# Side-chain swaps in a minibinder against DecR

The starting design is a 71-residue minibinder modelled against the DNA-binding transcriptional activator DecR. Every structure and binding change here is a computational prediction rather than an experimental observation.

Target sequence: MLDKTDRALLMLLQQDCTLSLQTLAESVNLTSTPCWKRLKRLEEDGYIRARVALLDNELLGLGLTAFVLLKTQQHNSGWYQAFTGIVSEMPEVLSFYRMTGEYDYLMQVQVADMKSYDDFYKRLVNGIPGLVDVTSSFAMERIKYTTALPLSL

Starting binder: SDRLRARYFFPLRDPDTGALLDAEVEFQFRMQGGEPVATSATLRLRDAAGNTARSDISPAEAFRIMLEALQ

Here is the predicted structure of the unmutated complex.
């Protein structure tokens, strides 16, 4: 069960995971050893999945964001496993969801430009039989993006 | 099925007026030898007032329009 100190540590870490143990401990009024024990438990229990750098996609030349809705006539488990296996290997795909509603799947795709998107698109549709609709919407502006979950104390 | 509808929604600036339009290009593809082959394309535009226009265009022209709009 998470207490307020655990939640405070998680809130700090999701903003800056490079904070030292000493800084974290001071921030929650602990010495280093009890803080370290809490952090280790939070990792072992799976509350902290990973520690990663967030990169600037514009500076890295990956300026085109697409949200792609997919509709398929294939709804069996064999097709599903083949499809999800293919998409999971595509580094352009940042997130991938099975959806309720008119479309069956939604993915977020990050590429450099429309030519790169077309190359990705061809790999997608050539690898997956039974797609009947692929609808791409390109983001004009990224107004908000965060990995921070809405925790409360 | 050997048919695929591909739709693209993107912003398009009207070169004559400067107005920002909601653009949609819809391709019809047939899968031939594992490659998508475009058979037709339709451009649909909508302005801020909700007025719409539709044009049947070549697939090559449709792709060019999208490429220029998304630079």
């Amino acid at each position: 069960m998470l207490d307020k100190t655990d939640r405070a540590l998680l809130m700090l870490l999701q903003q800056d995971c490079t904070l030292s143990l000493q800084t974290l401990a001071e921030s929650v009024n602990l010495t280093s050893t009890p803080c370290w024990k809490r952090l280790k438990r939070l990792e072992e229990d799976g509350y902290i999945r990973a520690r990663v750098a967030l990169l600037d996609n514009e500076l890295l030349g990956l300026g085109l964001t697409a949200f792609v809705l997919l509709k398929t006539q294939q709804h069996n488990s064999g097709w599903y496993q083949a499809f999800t296996g293919i998409v999971s290997e595509m580094p352009e795909v940042l997130s991938f969801y099975r959806m309720t509603g008119e479309y069956d799947y939604l993915m977020q795709v990050q590429v450099a430009d429309m030519k790169s998107y077309d190359d990705f698109y061809k790999r997608l549709v050539n690898g997956i039989p039974g797609l009947v609709d692929v609808t791409s919407s390109f983001a004009m502006e990224r107004i908000k993006y965060t990995t921070a979950l809405p925790l409360s104390l | 099925s050997d048919r695929l509808r591909a739709r693209y929604f993107f912003p398009l600036r009207d070169p004559d007026t400067g107005a920002l339009l909601d653009a949609e290009v819809e391709f019809q593809f047939r899968m031939q030898g594992g490659e998508p082959v475009a058979t037709s394309a339709t451009l649909r535009l909508r302005d801020a007032a909700g007025n719409t226009a539709r044009s049947d265009i070549s697939p090559a022209e449709a792709f060019r329009i999208m490429l220029e709009a998304l630079q």

The binder's first strand pairs with the target strand running from V132 to F138, through backbone hydrogen bonds from R5, R7 and F9. Binder L4, A6, Y8 and P36 rest against a largely hydrophobic surface that includes target Y117, Y121 and V125. From the binder's helix, F63, L67 and L70 cover the area around target M114. Each step alters the running best, and swaps always refer to binder residues.

## Step 1: A6V+F9L

Upon A6V+F9L, the complex is predicted to form less readily. Both sites lie on the pairing strand. V6 meets target Y121 as alanine does. L9 keeps target T135 and S136 but loses contact with S137 and the backbone bond to F138. Either swap could be responsible, and the starting design stays the running best.

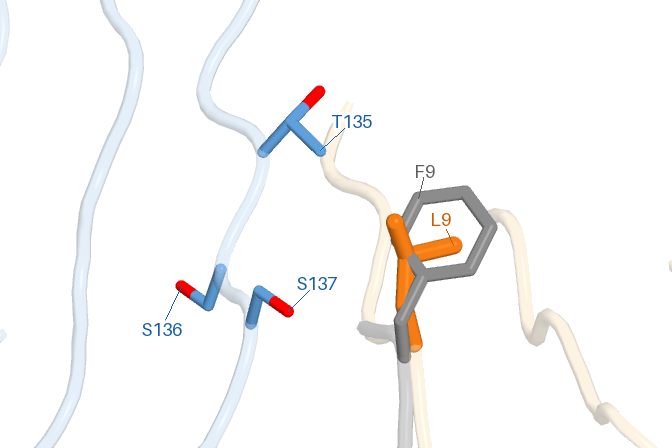
F9L near target T135, S136 and S137, with the old side chain gray, the new one orange and target residues blue. Only one of the repeated predictions is pictured each time, with dashes for its possible hydrogen bonds; only those that persist from model to model count as bonds in the text.

## Step 2: F9S+E35R

F9S+E35R — predicted call: far worse. The variant has no reliable pose, so its contacts are unknown. Serine removes the ring that lies over target T135 and S137, while E35, on the third strand, only grazes target N126. Losing the ring seems the likelier cause.

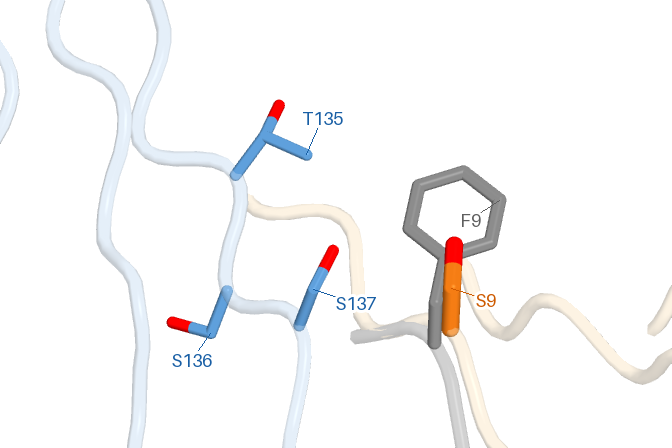
F9S beside target T135, S136 and S137.

## Step 3: R5Y+R7S

The R5Y+R7S variant is predicted to bind far worse, and the model cannot place it with confidence. The swaps remove R5's salt bridge to target D133 and the R7 side chain that reaches target Y103 and T135. These polar links may help align the strands, though their effects are not separated here.

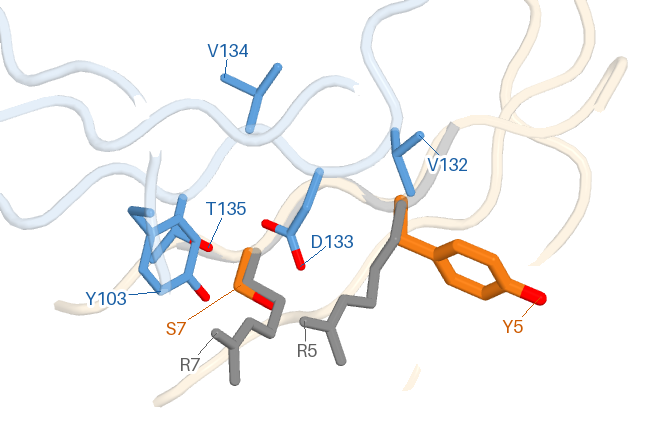
R5Y and R7S with target Y103 and V132 through T135.

## Step 4: L4D+R7Y

If you make L4D+R7Y, expected binding falls sharply, leaving no trustworthy pose. L4 normally nestles among target V125, L131, V132 and D133. Aspartate would bring a negative charge to mostly greasy surroundings, next to another acid. R7's contacts with target Y103 and T135 are disturbed too, so the cost may be shared.

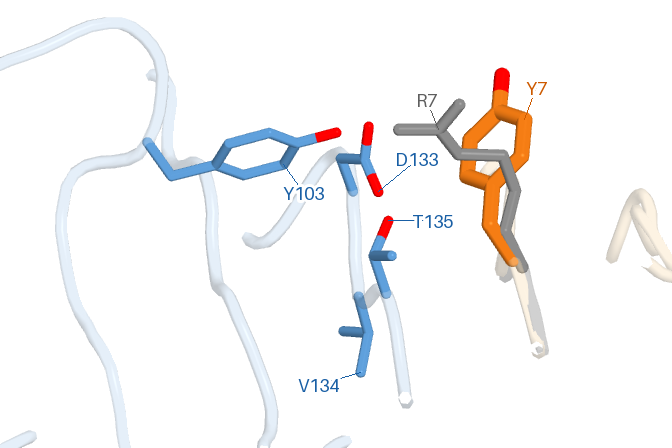
R7Y, laid onto the earlier design's pose, with target Y103, D133, V134 and T135.

## Step 5: A6K+F9Y

Upon A6K+F9Y, the complex is expected to form less readily. Its pose is uncertain. Lysine may be too long for the space beside target Y121, or tyrosine's hydroxyl may fit poorly near target T135 and S137. Neither explanation is isolated.

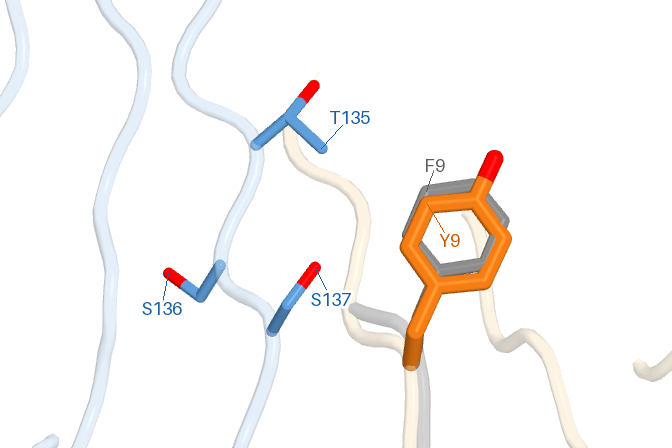
F9Y next to target T135, S136 and S137.

## Step 6: R7Y+L67V

R7Y+L67V — predicted call: worse. Y7 retains the backbone pairing and leans on target D133 and T135, but arginine's hydrogen bonds to target Y103 and T135 vanish. On the helix, V67 adds target M114 to its K115 contact, and binder F29 and F63 also gain contacts. The missing hydrogen bonds plausibly outweigh these gains.

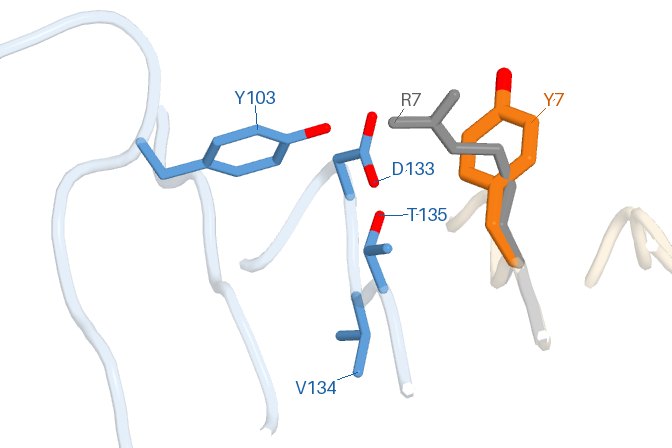
R7Y among target Y103, D133, V134 and T135.

## Step 7: D2R+D14Y

The D2R+D14Y variant is predicted to bind about as well. Neither aspartate has a lasting contact with the target. R2, in the opening loop, now reaches target P129 and G130, while Y14 stays clear. This peripheral contact appears to add little, and neither swap is kept.

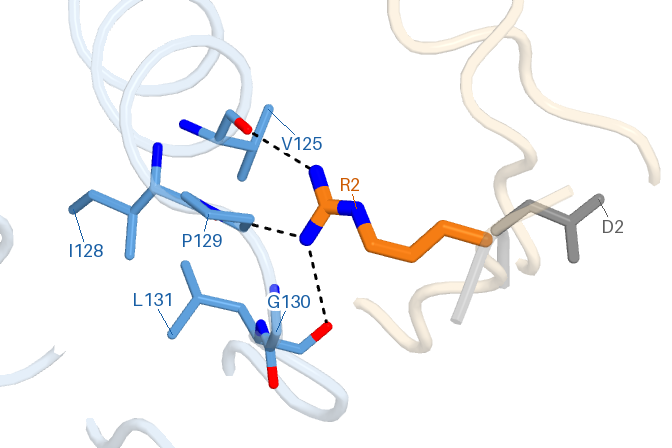
D2R near target V125 and I128 through L131.

## Step 8: R5L+L67Y

If you make R5L+L67Y, predicted binding stays put. L5 loses the salt bridge to target D133 but still touches it and keeps the backbone bonds to target V132 and V134. Y67 spans target M114 and K115, and contacts around target Y121 and D118 shift. Unless these changes compensate, the salt bridge looks dispensable, pointing to R7S or the tyrosine at position 5 as the trouble in step 3.

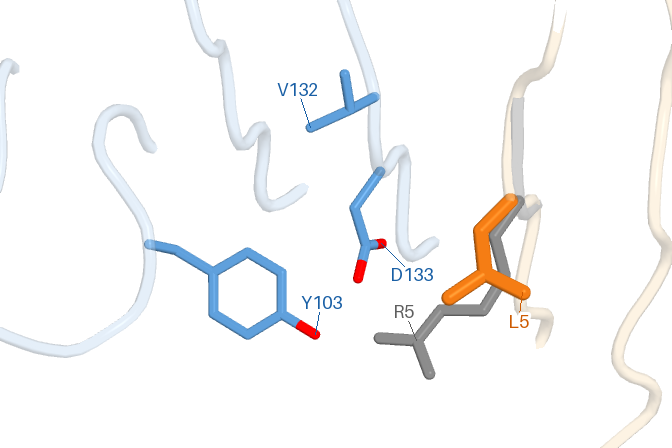
R5L with target Y103, V132 and D133.

## Step 9: Y8Q+L67Q

Upon Y8Q+L67Q, the modelled complex forms less readily. Y8 lies against target M114, Y117, S136 and F138, whereas glutamine holds only F138. Q67 trades target K115 for M114. The probable cost is the aromatic ring, whose broad face suits this hydrophobic patch. The starting design is still the running best.

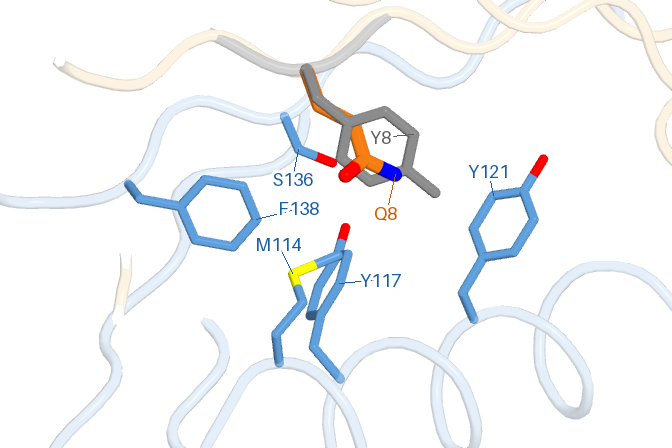
Y8Q amid target M114, Y117, Y121, S136 and F138.

## Step 10: P11I+P36F

P11I+P36F — predicted call: better. I11, on the first strand, keeps the contact with target M140. F36, on the third, stays against target V125 and gains a backbone hydrogen bond to target N126. Proline lacks a backbone NH and suits strands poorly, so either replacement could help. Both enter the new running best.

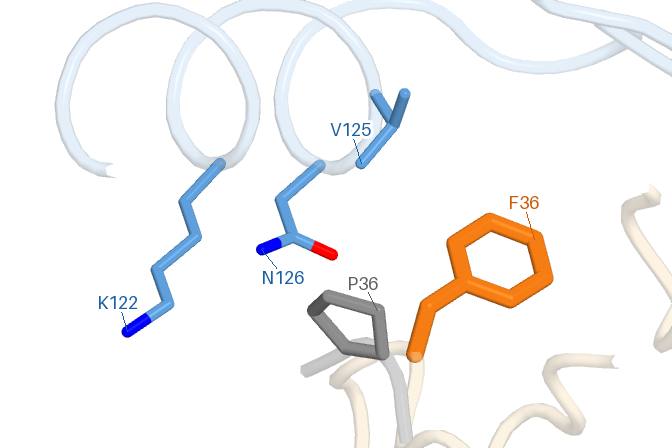
P36F beside target K122, V125 and N126.

## Step 11: A6S+E35R

The A6S+E35R variant is predicted to bind better. S6 remains against target Y121 and adds a hydrogen bond to it, while R35 skims target N126 just as glutamate does. A small hydroxyl that fits beside the tyrosine is the more visible explanation, though the charge reversal could contribute. Both swaps are carried forward.

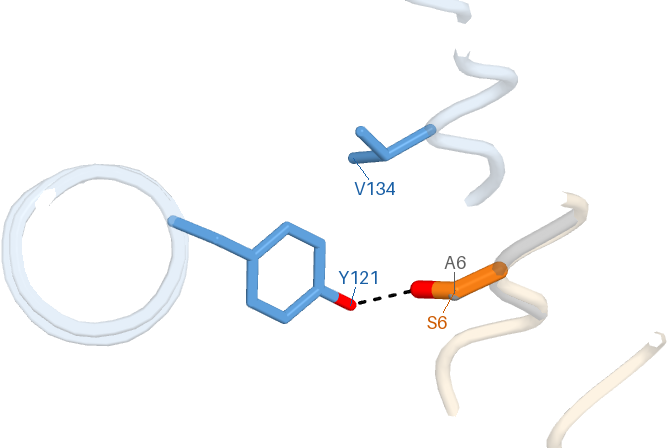
A6S with target Y121 and V134.

## Step 12: L67E

If you make L67E, expected binding holds steady. L67 touches target M114 and K115 in the running best; glutamate keeps only M114 and forms no salt bridge with the lysine. Binder F9 regains a backbone bond to target F138. Position 67 seems tolerant, which shifts suspicion in steps 6 and 9 toward R7Y and Y8Q. Leucine stays.

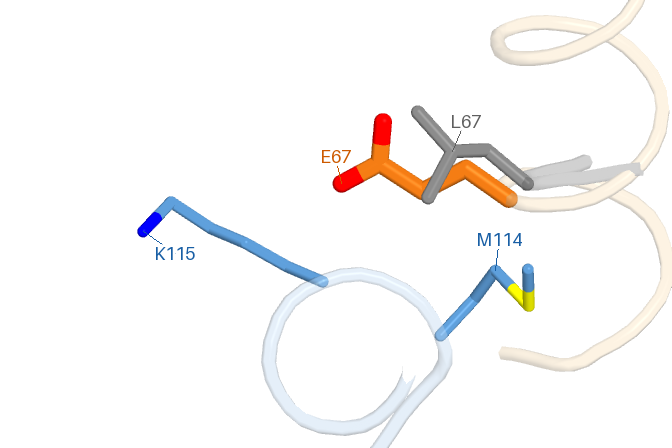
L67E near target M114 and K115.

## Step 13: I11V+R35K

Upon I11V+R35K, the complex is predicted to form about as readily. Valine still reaches target M140, and lysine, like arginine, only brushes target N126. Both swaps preserve the character of the side chain, which may be all these sites need. The running best is unchanged.

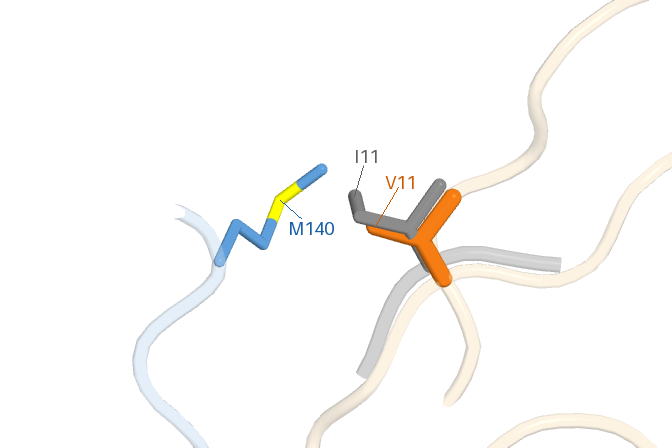
I11V against target M140.

## Step 14: F10I+F63L

F10I+F63L — predicted call: no real difference. On the pairing strand, I10 makes firmer contact with target F138, while on the helix L63 draws back from target D118. Elsewhere, binder Y8 and Q71 gain target Y121 and L64, respectively, while binder Y8 and L70 lose target M114 and binder F36 loses target V125. The changes may cancel, and neither swap is kept.

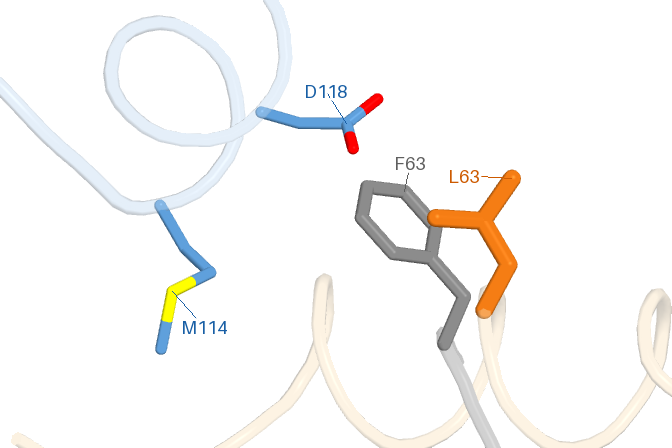
F63L with target M114 and D118.

## Step 15: S1I+I11V

The S1I+I11V variant is expected to bind about as well. At the binder's tip, serine is only just within reach of target Q73 and V132, whereas isoleucine settles against Q73. V11 again holds target M140. Extra contact at the terminus seems to offer little, and the running best stands.

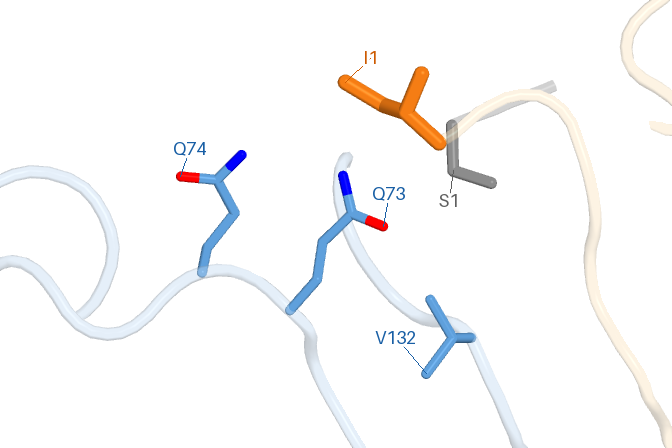
S1I near target Q73, Q74 and V132.

## Step 16: L4K

If you make L4K, predicted binding drops steeply. No dependable pose emerges, but this lone swap shows how much position 4 matters. With both lysine here and aspartate in step 4 faring badly, the site by target V125, L131 and V132 probably needs a hydrophobic side chain, despite the nearby target D133.

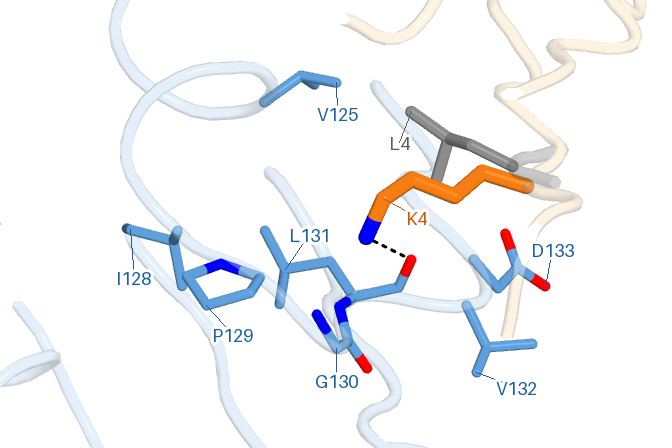
L4K with target V125 and I128 through D133.

## Step 17: F29E

Upon F29E, the complex is predicted to form more readily. In the running best, F29 on the second strand rests against target Y121. Glutamate preserves that contact and adds a hydrogen bond, presumably accepting it from the tyrosine hydroxyl. The gain belongs to this swap alone and, like step 11, suggests that Y121 favors polar partners. F29E joins the running best.

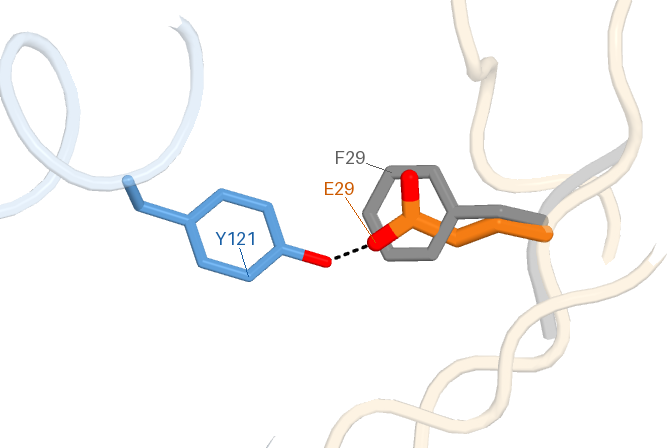
F29E beside target Y121.

## Step 18: R7I+Y8R

R7I+Y8R — predicted call: worse. I7 keeps the backbone pairing but cannot make arginine's hydrogen bonds to target Y103 and T135. R8 retains target M114, Y117 and F138, loses S136 and forms a salt bridge with target D118. That bridge apparently cannot offset the loss of R7, the Y8 ring or both, and the swaps are dropped.

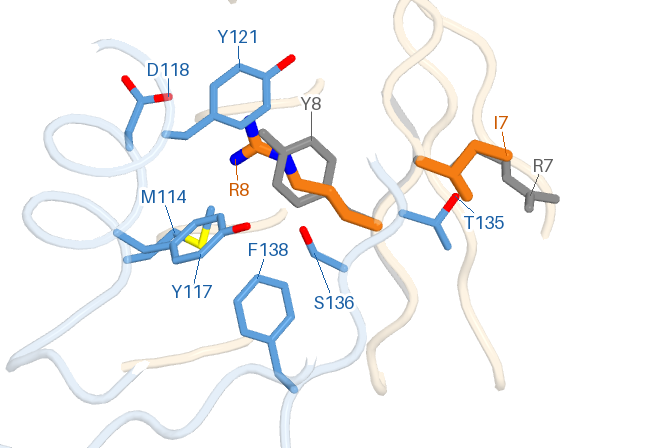
R7I and Y8R with target M114, Y117, D118, Y121, T135, S136 and F138.

## Step 19: R3A+I11V

The R3A+I11V variant is predicted to bind about as well. Position 3, early in the first strand, has only glancing contact with target L131 and V132 as either arginine or alanine, so its side chain probably contributes little. V11 keeps target M140. Neither swap is adopted.

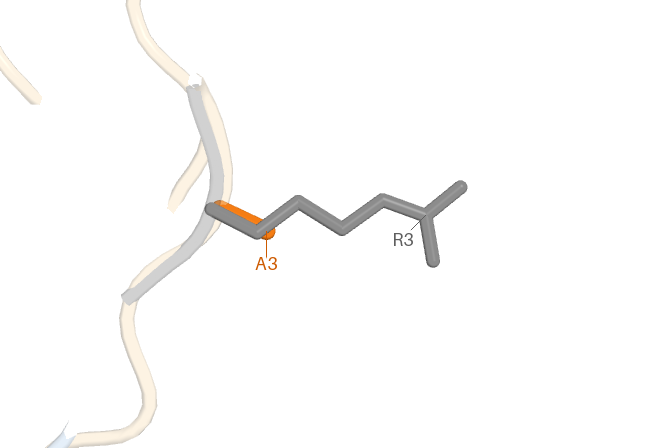
R3A, with no target residue close enough to be drawn.

## The final design

The best design overall comes from step 17 and carries A6S+P11I+F29E+E35R+P36F. It is predicted to bind far better than the start, with a confidently modelled interface.

Final binder: SDRLRSRYFFILRDPDTGALLDAEVEFQERMQGGRFVATSATLRLRDAAGNTARSDISPAEAFRIMLEALQ

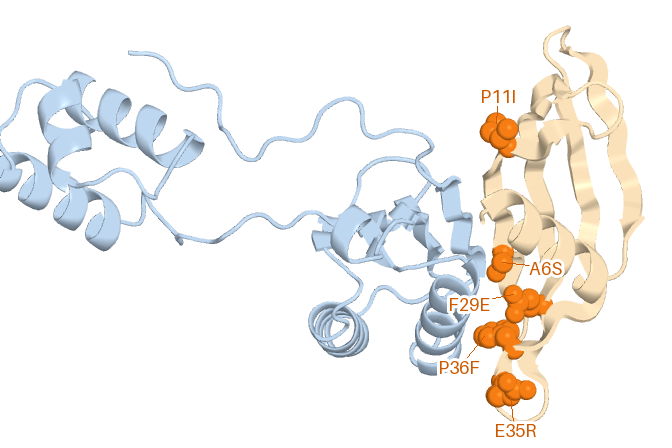
The final complex, with the target pale blue, the binder pale orange and side chains that differ from the start as orange spheres.

## What this target wants

The predictions favor a binder strand paired with the target's V132 to F138 strand. Along it, they favor hydrophobic L4 by target V125 and L131, R7 hydrogen bonding to target Y103 and T135, aromatic Y8 against target M114, Y117 and F138, and F9 over target T135. The evidence for binder positions 7 to 9 comes only from paired swaps, but every replacement there accompanies weaker predicted binding.

Target Y121 appears to prefer hydrogen-bonding partners: glutamate at binder position 29 and probably serine at 6. Hydrophobic residues in place of the prolines at binder positions 11 and 36 are favored as a pair, facing target M140 and V125, with isoleucine or valine serving at 11.

Binder positions 1 to 3, 14 and 67 look permissive, and position 5 accepts leucine. The predictions argue against a charge at position 4, larger side chains at 6, and giving up R7's hydrogen bonds or the rings at 8 and 9.